# Side-chain changes in a minibinder against a bacterial toxin 50 domain

The target is a bacterial toxin 50 domain-containing protein from Eubacteriales, possibly just one domain of it. The site spans several strands, which mix hydrophobic and polar side chains, and nearby loops carrying serines and lysines. Our 94-residue minibinder meets it with its own strands and loops.

Target sequence: MGHGYKGDTGHHHSITENLSSLTSSYDYYNGYFGKKGQGRDYVRNITSADPVKIAQDFYDKAAHGGIELPMSNGKGHYTKMKDGSILSYREVSSSDGTPAVEINIKKSTNHGGIKYQKIHFVKGR

Starting binder sequence: MKLKEAVKLLKELVKKYEKKKGKKLKFKILKAGKTDLLKFVRFKINKDEYAIDLINGEPYAIISKDGEGESEMATVEDNKKELKKFLEKLIEEL

Co-folded model of the target and the binder:
């Protein structure tokens, strides 16, 4: 039953194919993860005791099977999915210093109802 | 689009802004180059750092900003018209 995805390069995923992995670990409702943050609906917060670890976990799950590229500035990574969606990860967001993941579905041909959003991973209990 | 064209366009738009507003920007090219995967120019305007990443083999570029405010990323079609349009808007909002 067990199989690993470490080094799995045989399947180029759409973001939709990763949805069940994400929703098994993170609250998801009406196309959005987490809770609404400040401002617009697409600004989301996921609270944890270890925001960096959880942000990395979220990004790993969301970007699984995509093609990852380092940002040219060295501050993070982005991943292109088969469906044209782009994920980004930054360990330190310049707005509040928290780790952040951006889900950009503007060019996606199949995003399964997932909406554009920027998720901040915030320290809590 | 070619890296030299993107750099030239960027410099032209900064100069155009400075002339029209009568205001100097602290503009500096930090580095321009290429890897196997992309061509890029990193630059600074005032306190904010930016990058234009021209992705090899893809019809889009990624433009990012890091600085005192929220980090931002946008996907732009990799052609002169759309890059100019985006950069004009970005610079005008300074």
């Amino acid at each position: 039953m067990g199989h690993g995805y470490k080094g799995d390069t045989g399947h180029h995923h759409s973001i939709t194919e990763n949805l069940s992995s994400l929703t098994s670990s993170y609250d998801y409702y009406n196309g959005y993860f987490g809770k609404k943050g400040q401002g617009r609906d697409y600004v989301r917060n996921i609270t944890s005791a270890d925001p960096v670890k959880i942000a990395q976990d979220f990004y790993d799950k969301a970007a699984h099977g995509g093609i990852e590229l380092p940002m040219s500035n060295g501050k993070g990574h982005y991943t292109k999915m088969k469906d044209g969606s782009i994920l980004s990860y930054r360990e330190v967001s310049s707005s509040d210093g928290t780790p952040a993941v951006e889900i950009n579905i503007k060019k996606s041909t199949n995003h399964g109802g997932i909406k554009y959003q920027k998720i901040h991973f915030v320290k809590g209990r | 689009m070619k890296l030299k064209e993107a750099v030239k366009l960027l410099k032209e738009l900064v100069k155009k802004y400075e002339k029209k507003k009568g205001k100097k920007l602290k503009f500096k090219i930090l580095k321009a180059g290429k890897t196997d995967l992309l061509k890029f120019v990193r630059f600074k305007i005032n306190k904010d750092e930016y990058a234009i990443d021209l992705i090899n083999g893809e019809p889009y570029a990624i433009i990012s900003k890091d600085g005192e405010g929220e980090s931002e990323m946008a996907t732009v079609e990799d052609n002169k018209k759309e890059l100019k349009k985006f950069l004009e808007k970005l610079i005008e909002e300074l």

Every structure and binding outcome here is a computer prediction, and none is measured. Each round alters the baseline, meaning the best design so far, and is compared with it.

## Round 1

We begin with p.Ala51Gln/p.Met73Ile. Binder Ala51, on strand 3, grazes target Ser72, while Met73, on strand 5, rests against target Tyr78 and Ser88. Scored against the target, the variant shows a predicted loss in affinity. It cannot be placed reliably, and either change could be responsible, so the starting design stays.

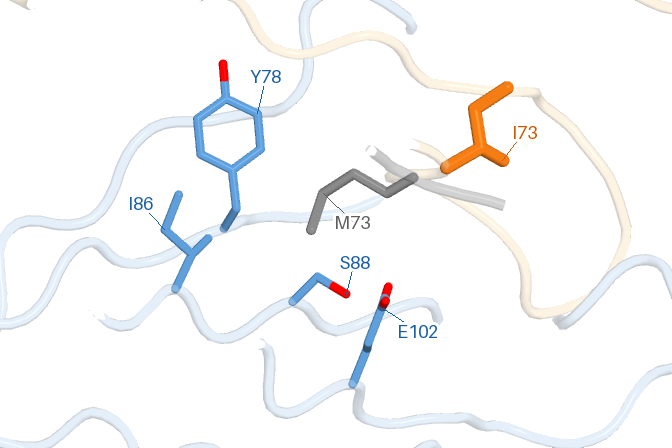
Here p.Met73Ile is laid onto the earlier pose, with the old side chain gray, the new one orange, and target Tyr78, Ile86, Ser88 and Glu102 blue. These views use one predicted model apiece and draw its polar contacts as dashes; the text goes by what most predictions agree on, which may be fewer bonds.

## Round 2

In p.Asp53Asn, we alter a strand 3 aspartate that hydrogen-bonds to target Ser72 and Tyr78. Here is the call: predicted binding is down, and the pose is uncertain. Asparagine keeps the size but loses the charge and trades an acceptor for a donor, which probably suits those two hydroxyls less well.

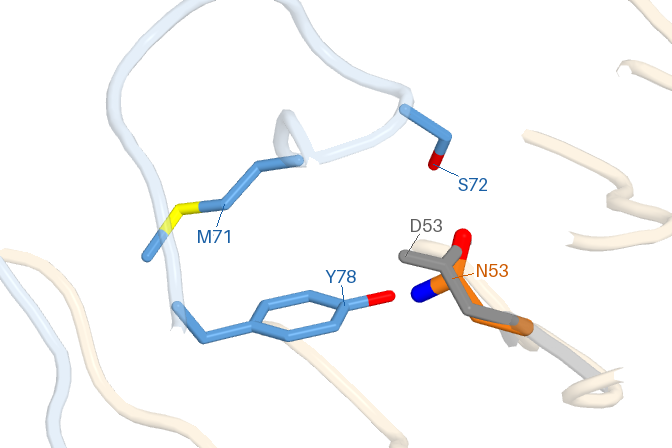
The p.Asp53Asn change is overlaid on the earlier pose beside target Met71, Ser72 and Tyr78.

## Round 3

The p.Ala51Tyr change puts a ring where the binder's methyl group only brushes target Ser72. Basically, it pushes predicted binding downward. No dependable pose emerges, though crowding against the target loop is a plausible cause, and would fit the earlier glutamine too.

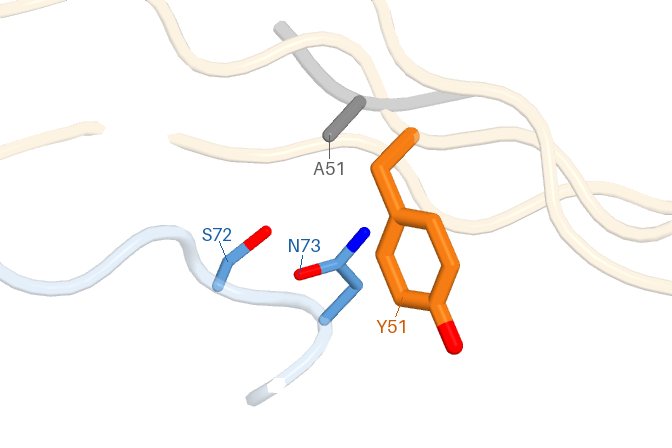
The p.Ala51Tyr change appears with target Ser72 and Asn73.

## Round 4

Next is p.Lys65Arg, at a binder loop residue in marginal contact with target Arg90. This variant shows essentially no change in predicted affinity. The arginine remains just as peripheral, and although binder Asp66 gains a salt bridge to target Lys75 and binder Met73 reaches target Met71 and Ala100, the baseline stays.

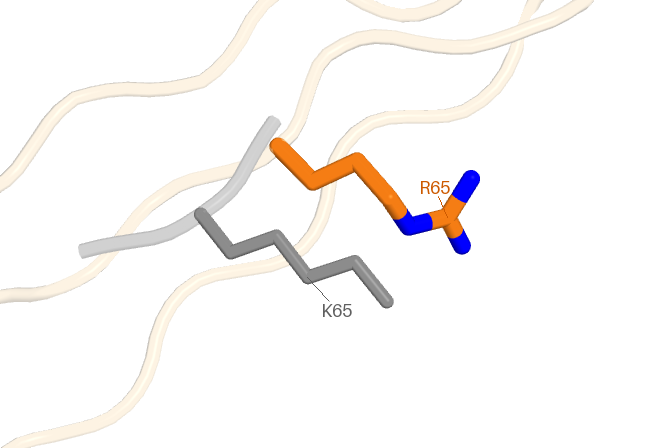
The p.Lys65Arg change is shown with no target residue close enough to draw.

## Round 5

With p.Glu68Tyr, we replace a binder loop glutamate that has no steady partner on the target. The call is that predicted binding is down. The complex cannot be modelled with confidence, and the contacts offer no explanation.

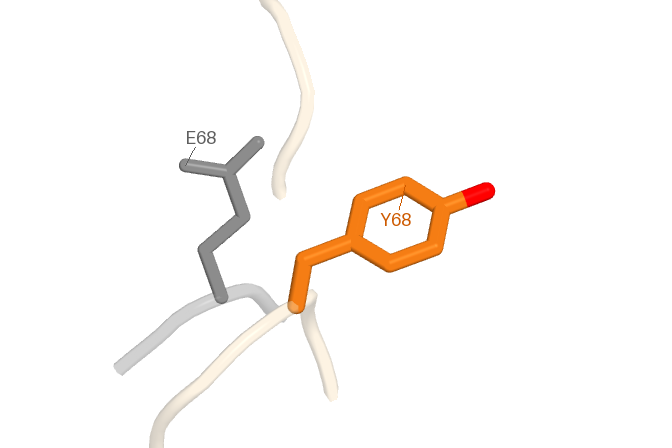
The p.Glu68Tyr change is laid onto the earlier pose, with no target residue in drawing range.

## Round 6

The p.Glu49Arg change reverses the charge of a strand 3 residue that forms a salt bridge with target Lys75. This pushes predicted binding downward and leaves the pose unresolved. Presumably an attraction has become a repulsion.

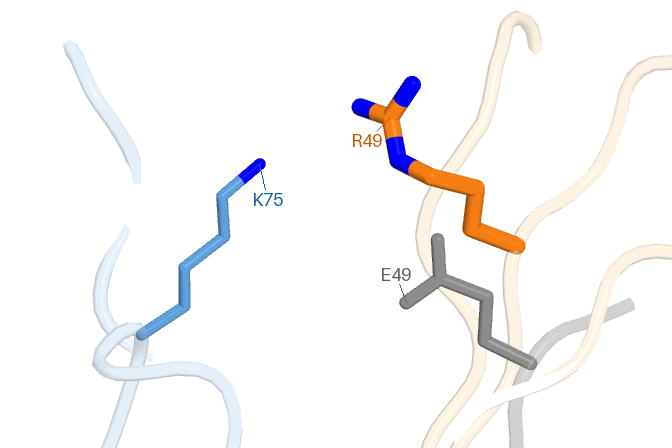
The p.Glu49Arg change appears with target Lys75.

## Round 7

In p.Met73Arg, we return to the binder methionine lying against target Tyr78 and Ser88. The variant shows a predicted loss in affinity, with no trustworthy pose. A slender, uncharged chain probably fits here better than a bulky charged tip, particularly with target Arg90 nearby.

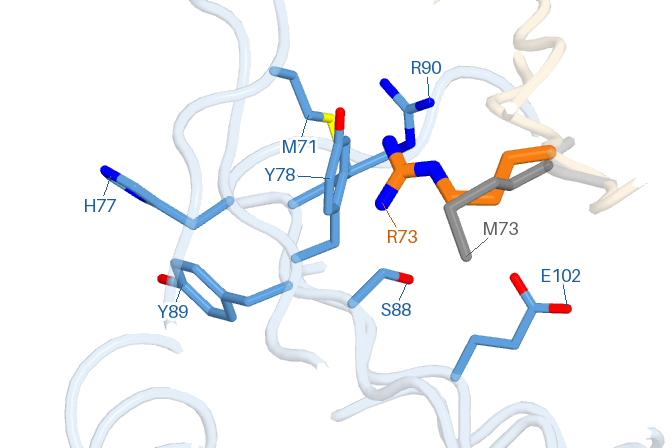
The p.Met73Arg change is overlaid on the earlier pose among target Met71, Tyr78, Ser88, Arg90 and Glu102.

## Round 8

Now comes p.Ile62Met/p.Asp66Glu. Binder Ile62, on strand 4, touches target Tyr78. Loop residue Asp66 hydrogen-bonds to target Asn73, leans on Lys75 and forms a salt bridge with Arg90. Here predicted binding is up, and the pair becomes the baseline.

Met62 reaches target Met71 as well as Tyr78, while Glu66 keeps Lys75 and Arg90 but gives up Asn73. Elsewhere, binder Glu72, Met73 and Thr75 gain contacts with target Lys118, Ala100 and Asn104, respectively. Longer, flexible side chains may let the surfaces settle together, but neither change can take sole credit.

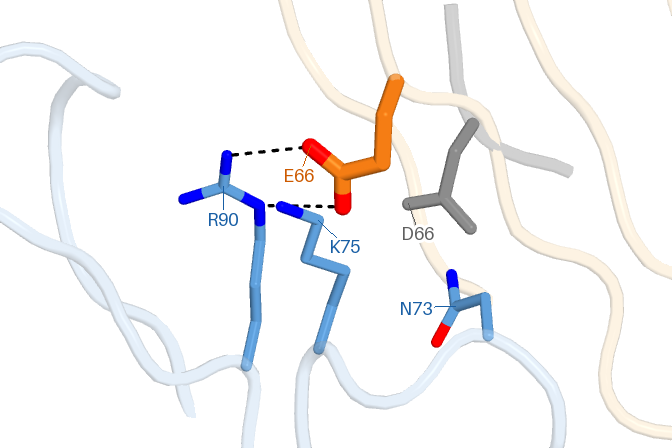
The p.Asp66Glu change appears with target Asn73, Lys75 and Arg90.

## Round 9

We try p.Met73Ile alone. In this baseline, binder Met73 lies against target Ser88, Tyr89, Arg90, Ala100 and Val101, and makes a backbone hydrogen bond to Lys118. The change pushes predicted binding sharply downward, and no reliable pose remains. Isoleucine is hydrophobic too, but shorter and branched near the backbone. Together with the arginine result, this suggests that the position needs methionine's shape as well as its neutrality.

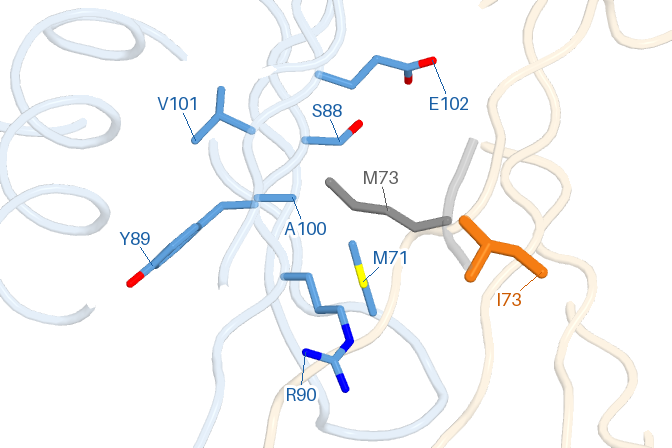
The p.Met73Ile change is laid onto the earlier pose near target Ser88, Tyr89, Arg90, Ala100 and Val101.

## Round 10

The p.Pro59Trp change replaces a strand 4 proline that contacts target Lys107. Scored against the target, it gives a large predicted gain in affinity and is carried forward.

Curiously, Trp59 has no steady target contact. Instead the pose shifts: binder Arg42 meets target Ser72, and binder Ile55 settles against target Leu69 and Ile86. Binder Glu58 leaves target Lys80, and binder Tyr60 leaves target Lys107. The benefit looks indirect, perhaps because removing proline frees the strand's backbone and lets the binder reseat.

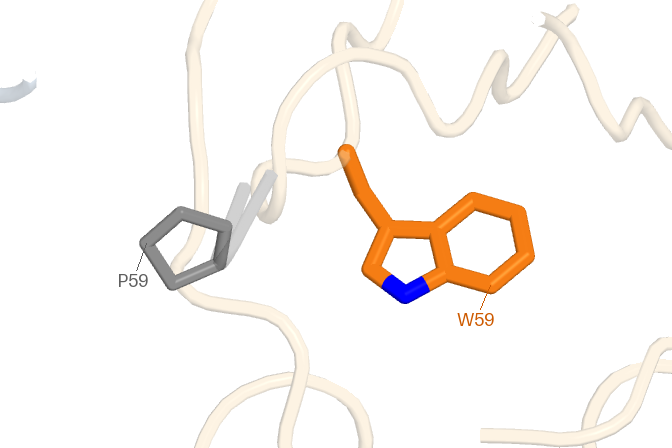
The p.Pro59Trp change is shown with the old binder laid onto the new pose and no target residue near enough to draw.

## Round 11

In p.Phe40Leu/p.Tyr60Trp, two binder rings change. Phe40, on strand 2, covers target Ser72, while Tyr60, on strand 4, sits against target Tyr78 and Ile86 and hydrogen-bonds to Asn104. The call: predicted binding is far down, with no credible pose. Leucine offers less surface, and tryptophan adds bulk without the hydroxyl, so either could be the cause.

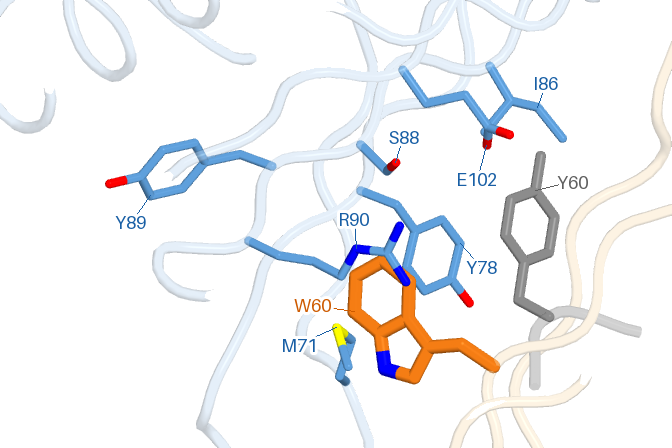
The p.Tyr60Trp change appears among target Tyr78, Ile86, Ser88 and Glu102.

## Round 12

Next is p.Leu37Glu/p.Met62Ile. Binder loop residue Leu37 touches target Leu69, and binder Met62 now touches target Met71. The pair pushes predicted binding downward.

Both new residues keep those partners, but binder Asn56 loses target Lys107, and binder Gly69 and Glu70 lose hydrogen bonds to target Ser93 and Thr98. A charge beside leucine may be costly, as may the shorter reach at position 62, but the two are not separated.

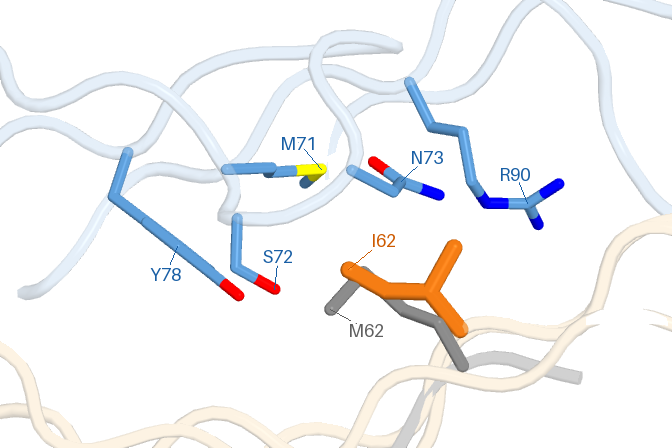
The p.Met62Ile change appears with target Met71, Ser72 and Tyr78.

## Round 13

The p.Tyr60Leu change addresses the binder ring that links target Tyr78, Ile86 and Asn104. This variant shows a large predicted loss in affinity. Leucine keeps only Tyr78, and binder Ile55 and Glu77 lose target Leu69 and Lys107, although binder Met73 and Thr75 gain contacts. Tyrosine seems to supply both a well-sized ring and a well-placed hydroxyl.

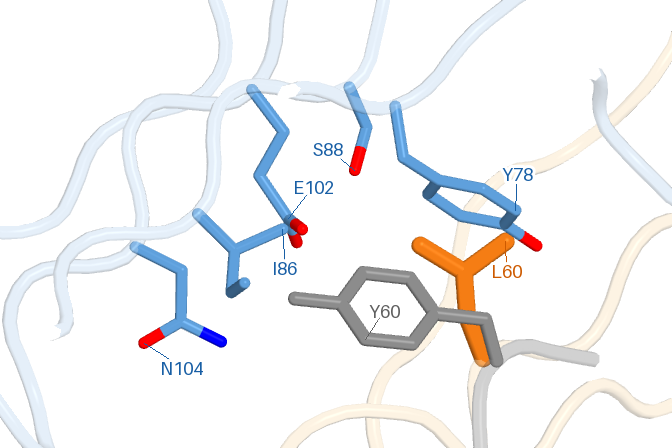
The p.Tyr60Leu change appears with target Tyr78, Ile86 and Asn104.

## Round 14

With p.Asn56Ile/p.Tyr60Phe, both positions lose a polar group. Binder loop residue Asn56 hydrogen-bonds to the backbone of target Gly84 and touches Ile86 and Lys107, while binder Tyr60 bonds to target Asn104. Here predicted binding is steeply down.

Ile56 finds no steady partner, and Phe60 keeps target Tyr78 and Ile86 without the hydrogen bond. The pose shifts, restoring binder Glu58's salt bridge to target Lys80 but parting binder Asp53 from target Tyr78. Either missing hydrogen bond may have helped hold the binder in position.

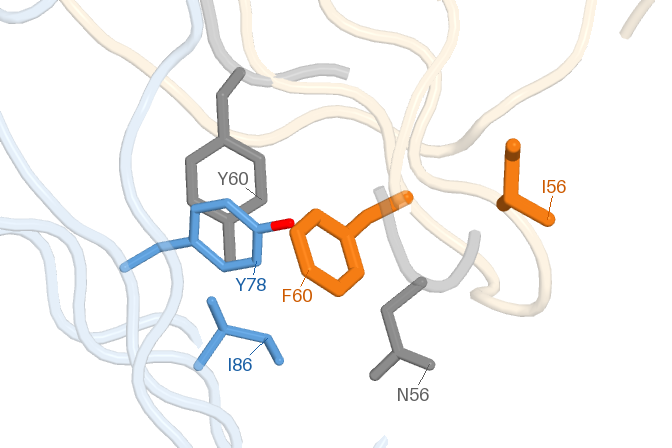
The p.Asn56Ile/p.Tyr60Phe changes are shown near target Tyr78 and Ile86, with the old binder laid onto the new pose.

## Round 15

The p.Leu37Phe change enlarges the binder side chain resting on target Leu69. Basically, it pushes predicted binding a long way down. Phenylalanine adds target Pro70, but the pose moves: binder Ile55 and Asn56 lose target Ile86, and Asn56 loses its bond to Gly84. Despite some new contacts elsewhere, the ring appears to lever the binder off that patch.

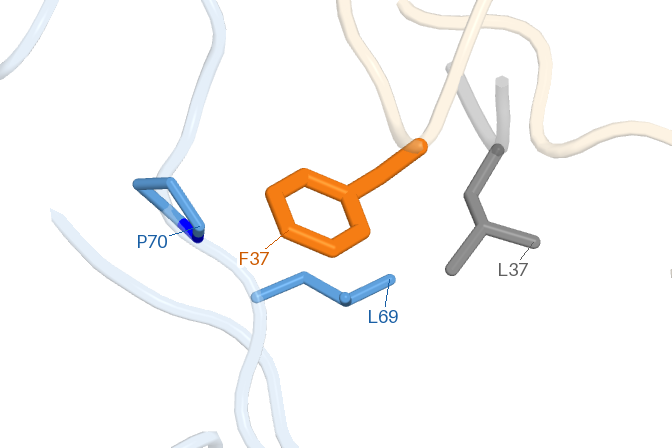
The p.Leu37Phe change is shown by target Leu69 and Pro70, with the old binder laid onto the new pose.

## Round 16

Now we try p.Asp53His/p.Asn56Ile. Binder Asp53 hydrogen-bonds to target Tyr78 and to both the side chain and backbone of Ser72, while binder Asn56 holds target Gly84, Ile86 and Lys107. The variant shows a large predicted loss in affinity and cannot be placed reliably. Both polar anchors are probably disrupted, so the cost cannot be divided between them.

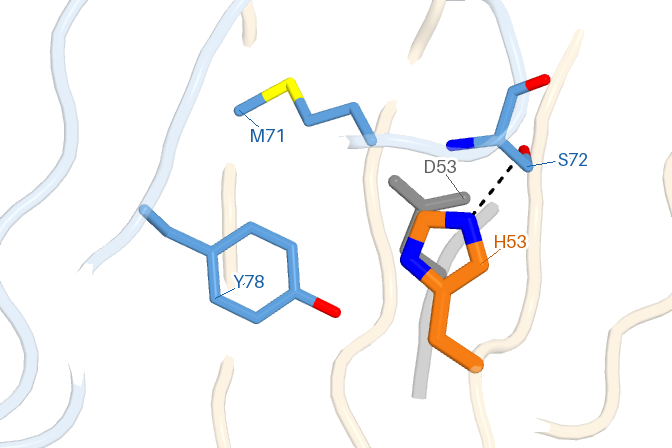
The p.Asp53His change appears with target Met71, Ser72 and Tyr78.

## Round 17

In p.Leu37Met/p.Asn56Tyr, we alter the binder's contact with target Leu69 and its link to target Gly84, Ile86 and Lys107. The call is that predicted binding is far down.

Met37 keeps Leu69, while Tyr56 lies against target Lys80 and Ile86 without the Gly84 bond. Binder Ile55 and Met73 lose target Ile86 and Glu102. The missing backbone bond is a suspect, as with isoleucine at 56, though Met37 may contribute.

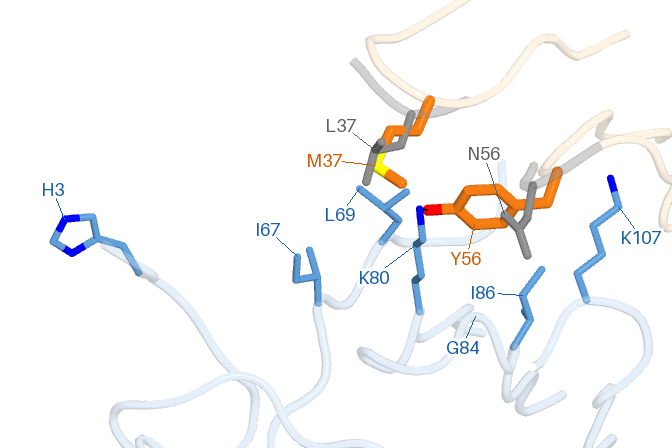
The p.Leu37Met/p.Asn56Tyr changes appear with target Leu69, Lys80, Gly84, Ile86 and Lys107.

## Round 18

The p.Leu38Val/p.Ala74Val pair alters two marginal contacts. Binder Leu38, on strand 2, skims target Pro70 and Tyr78, and Ala74, on strand 5, skims target Lys118. Together they push predicted binding downward.

Val38 just brushes target Leu69, and Val74 has no steady contact. Binder Glu70 gains packing with target Arg90, but binder Ile55 loses Leu69. These small differences do not clearly explain the result.

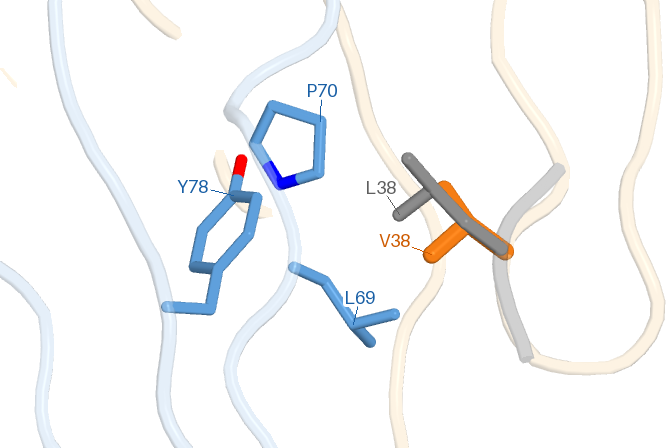
The p.Leu38Val change appears with target Leu69, Pro70 and Tyr78.

## Round 19

We revisit p.Asp53Asn, with the binder aspartate now nestled against target Ser72 and Tyr78 and hydrogen-bonded to both, including the Ser72 backbone. The variant shows a large predicted loss in affinity, with an uncertain pose. Asparagine has now lost ground on two baselines, suggesting that this cluster of donors needs a carboxylate.

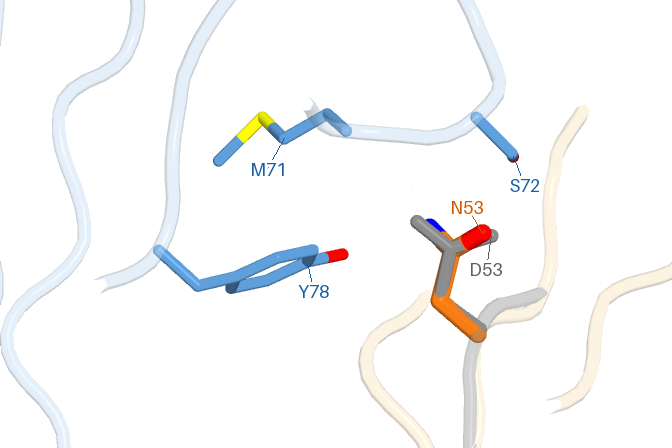
The p.Asp53Asn change is overlaid on the earlier pose beside target Met71, Ser72 and Tyr78.

## The best design and what the target wants

The best design comes from round 10 and carries p.Pro59Trp/p.Ile62Met/p.Asp66Glu. Its interface is confidently modelled, and its predicted binding is far better than the starting design's.

Final binder sequence: MKLKEAVKLLKELVKKYEKKKGKKLKFKILKAGKTDLLKFVRFKINKDEYAIDLINGEWYAMISKEGEGESEMATVEDNKKELKKFLEKLIEEL

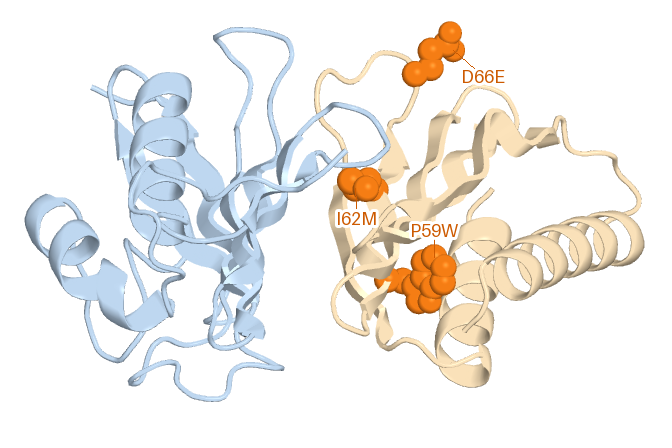
The whole final complex shows the target in pale blue, the binder in pale orange, and side chains that differ from the start as orange spheres.

The predictions favor closely fitted hydrophobic contacts held by specific hydrogen bonds. The clearest binder preferences are aspartate at 53 for target Ser72 and Tyr78, tyrosine at 60 for target Tyr78, Ile86 and Asn104, and methionine at 73, finally beside target Glu102. Leucine at 37 suits target Leu69. Asparagine at 56, for the target Gly84 backbone, and methionine at 62, for target Met71, also look favored, though neither is tested alone. Tryptophan is preferred to proline at 59, apparently for its effect on the pose.

In the final model, binder Ile55 spans target Leu69, Tyr78 and Ile86, and binder Phe40 and Arg42 cover target Ser72. Binder glutamates 58, 70 and 77 pair with target Lys106, Arg90 and Lys107, suggesting that acidic side chains suit this basic rim.

The predictions argue against bulk at binder positions 37 and 51, charge reversal at 49, branching or positive charge at 73, and giving up the polar groups at 53, 56 and 60, even for side chains that look much alike.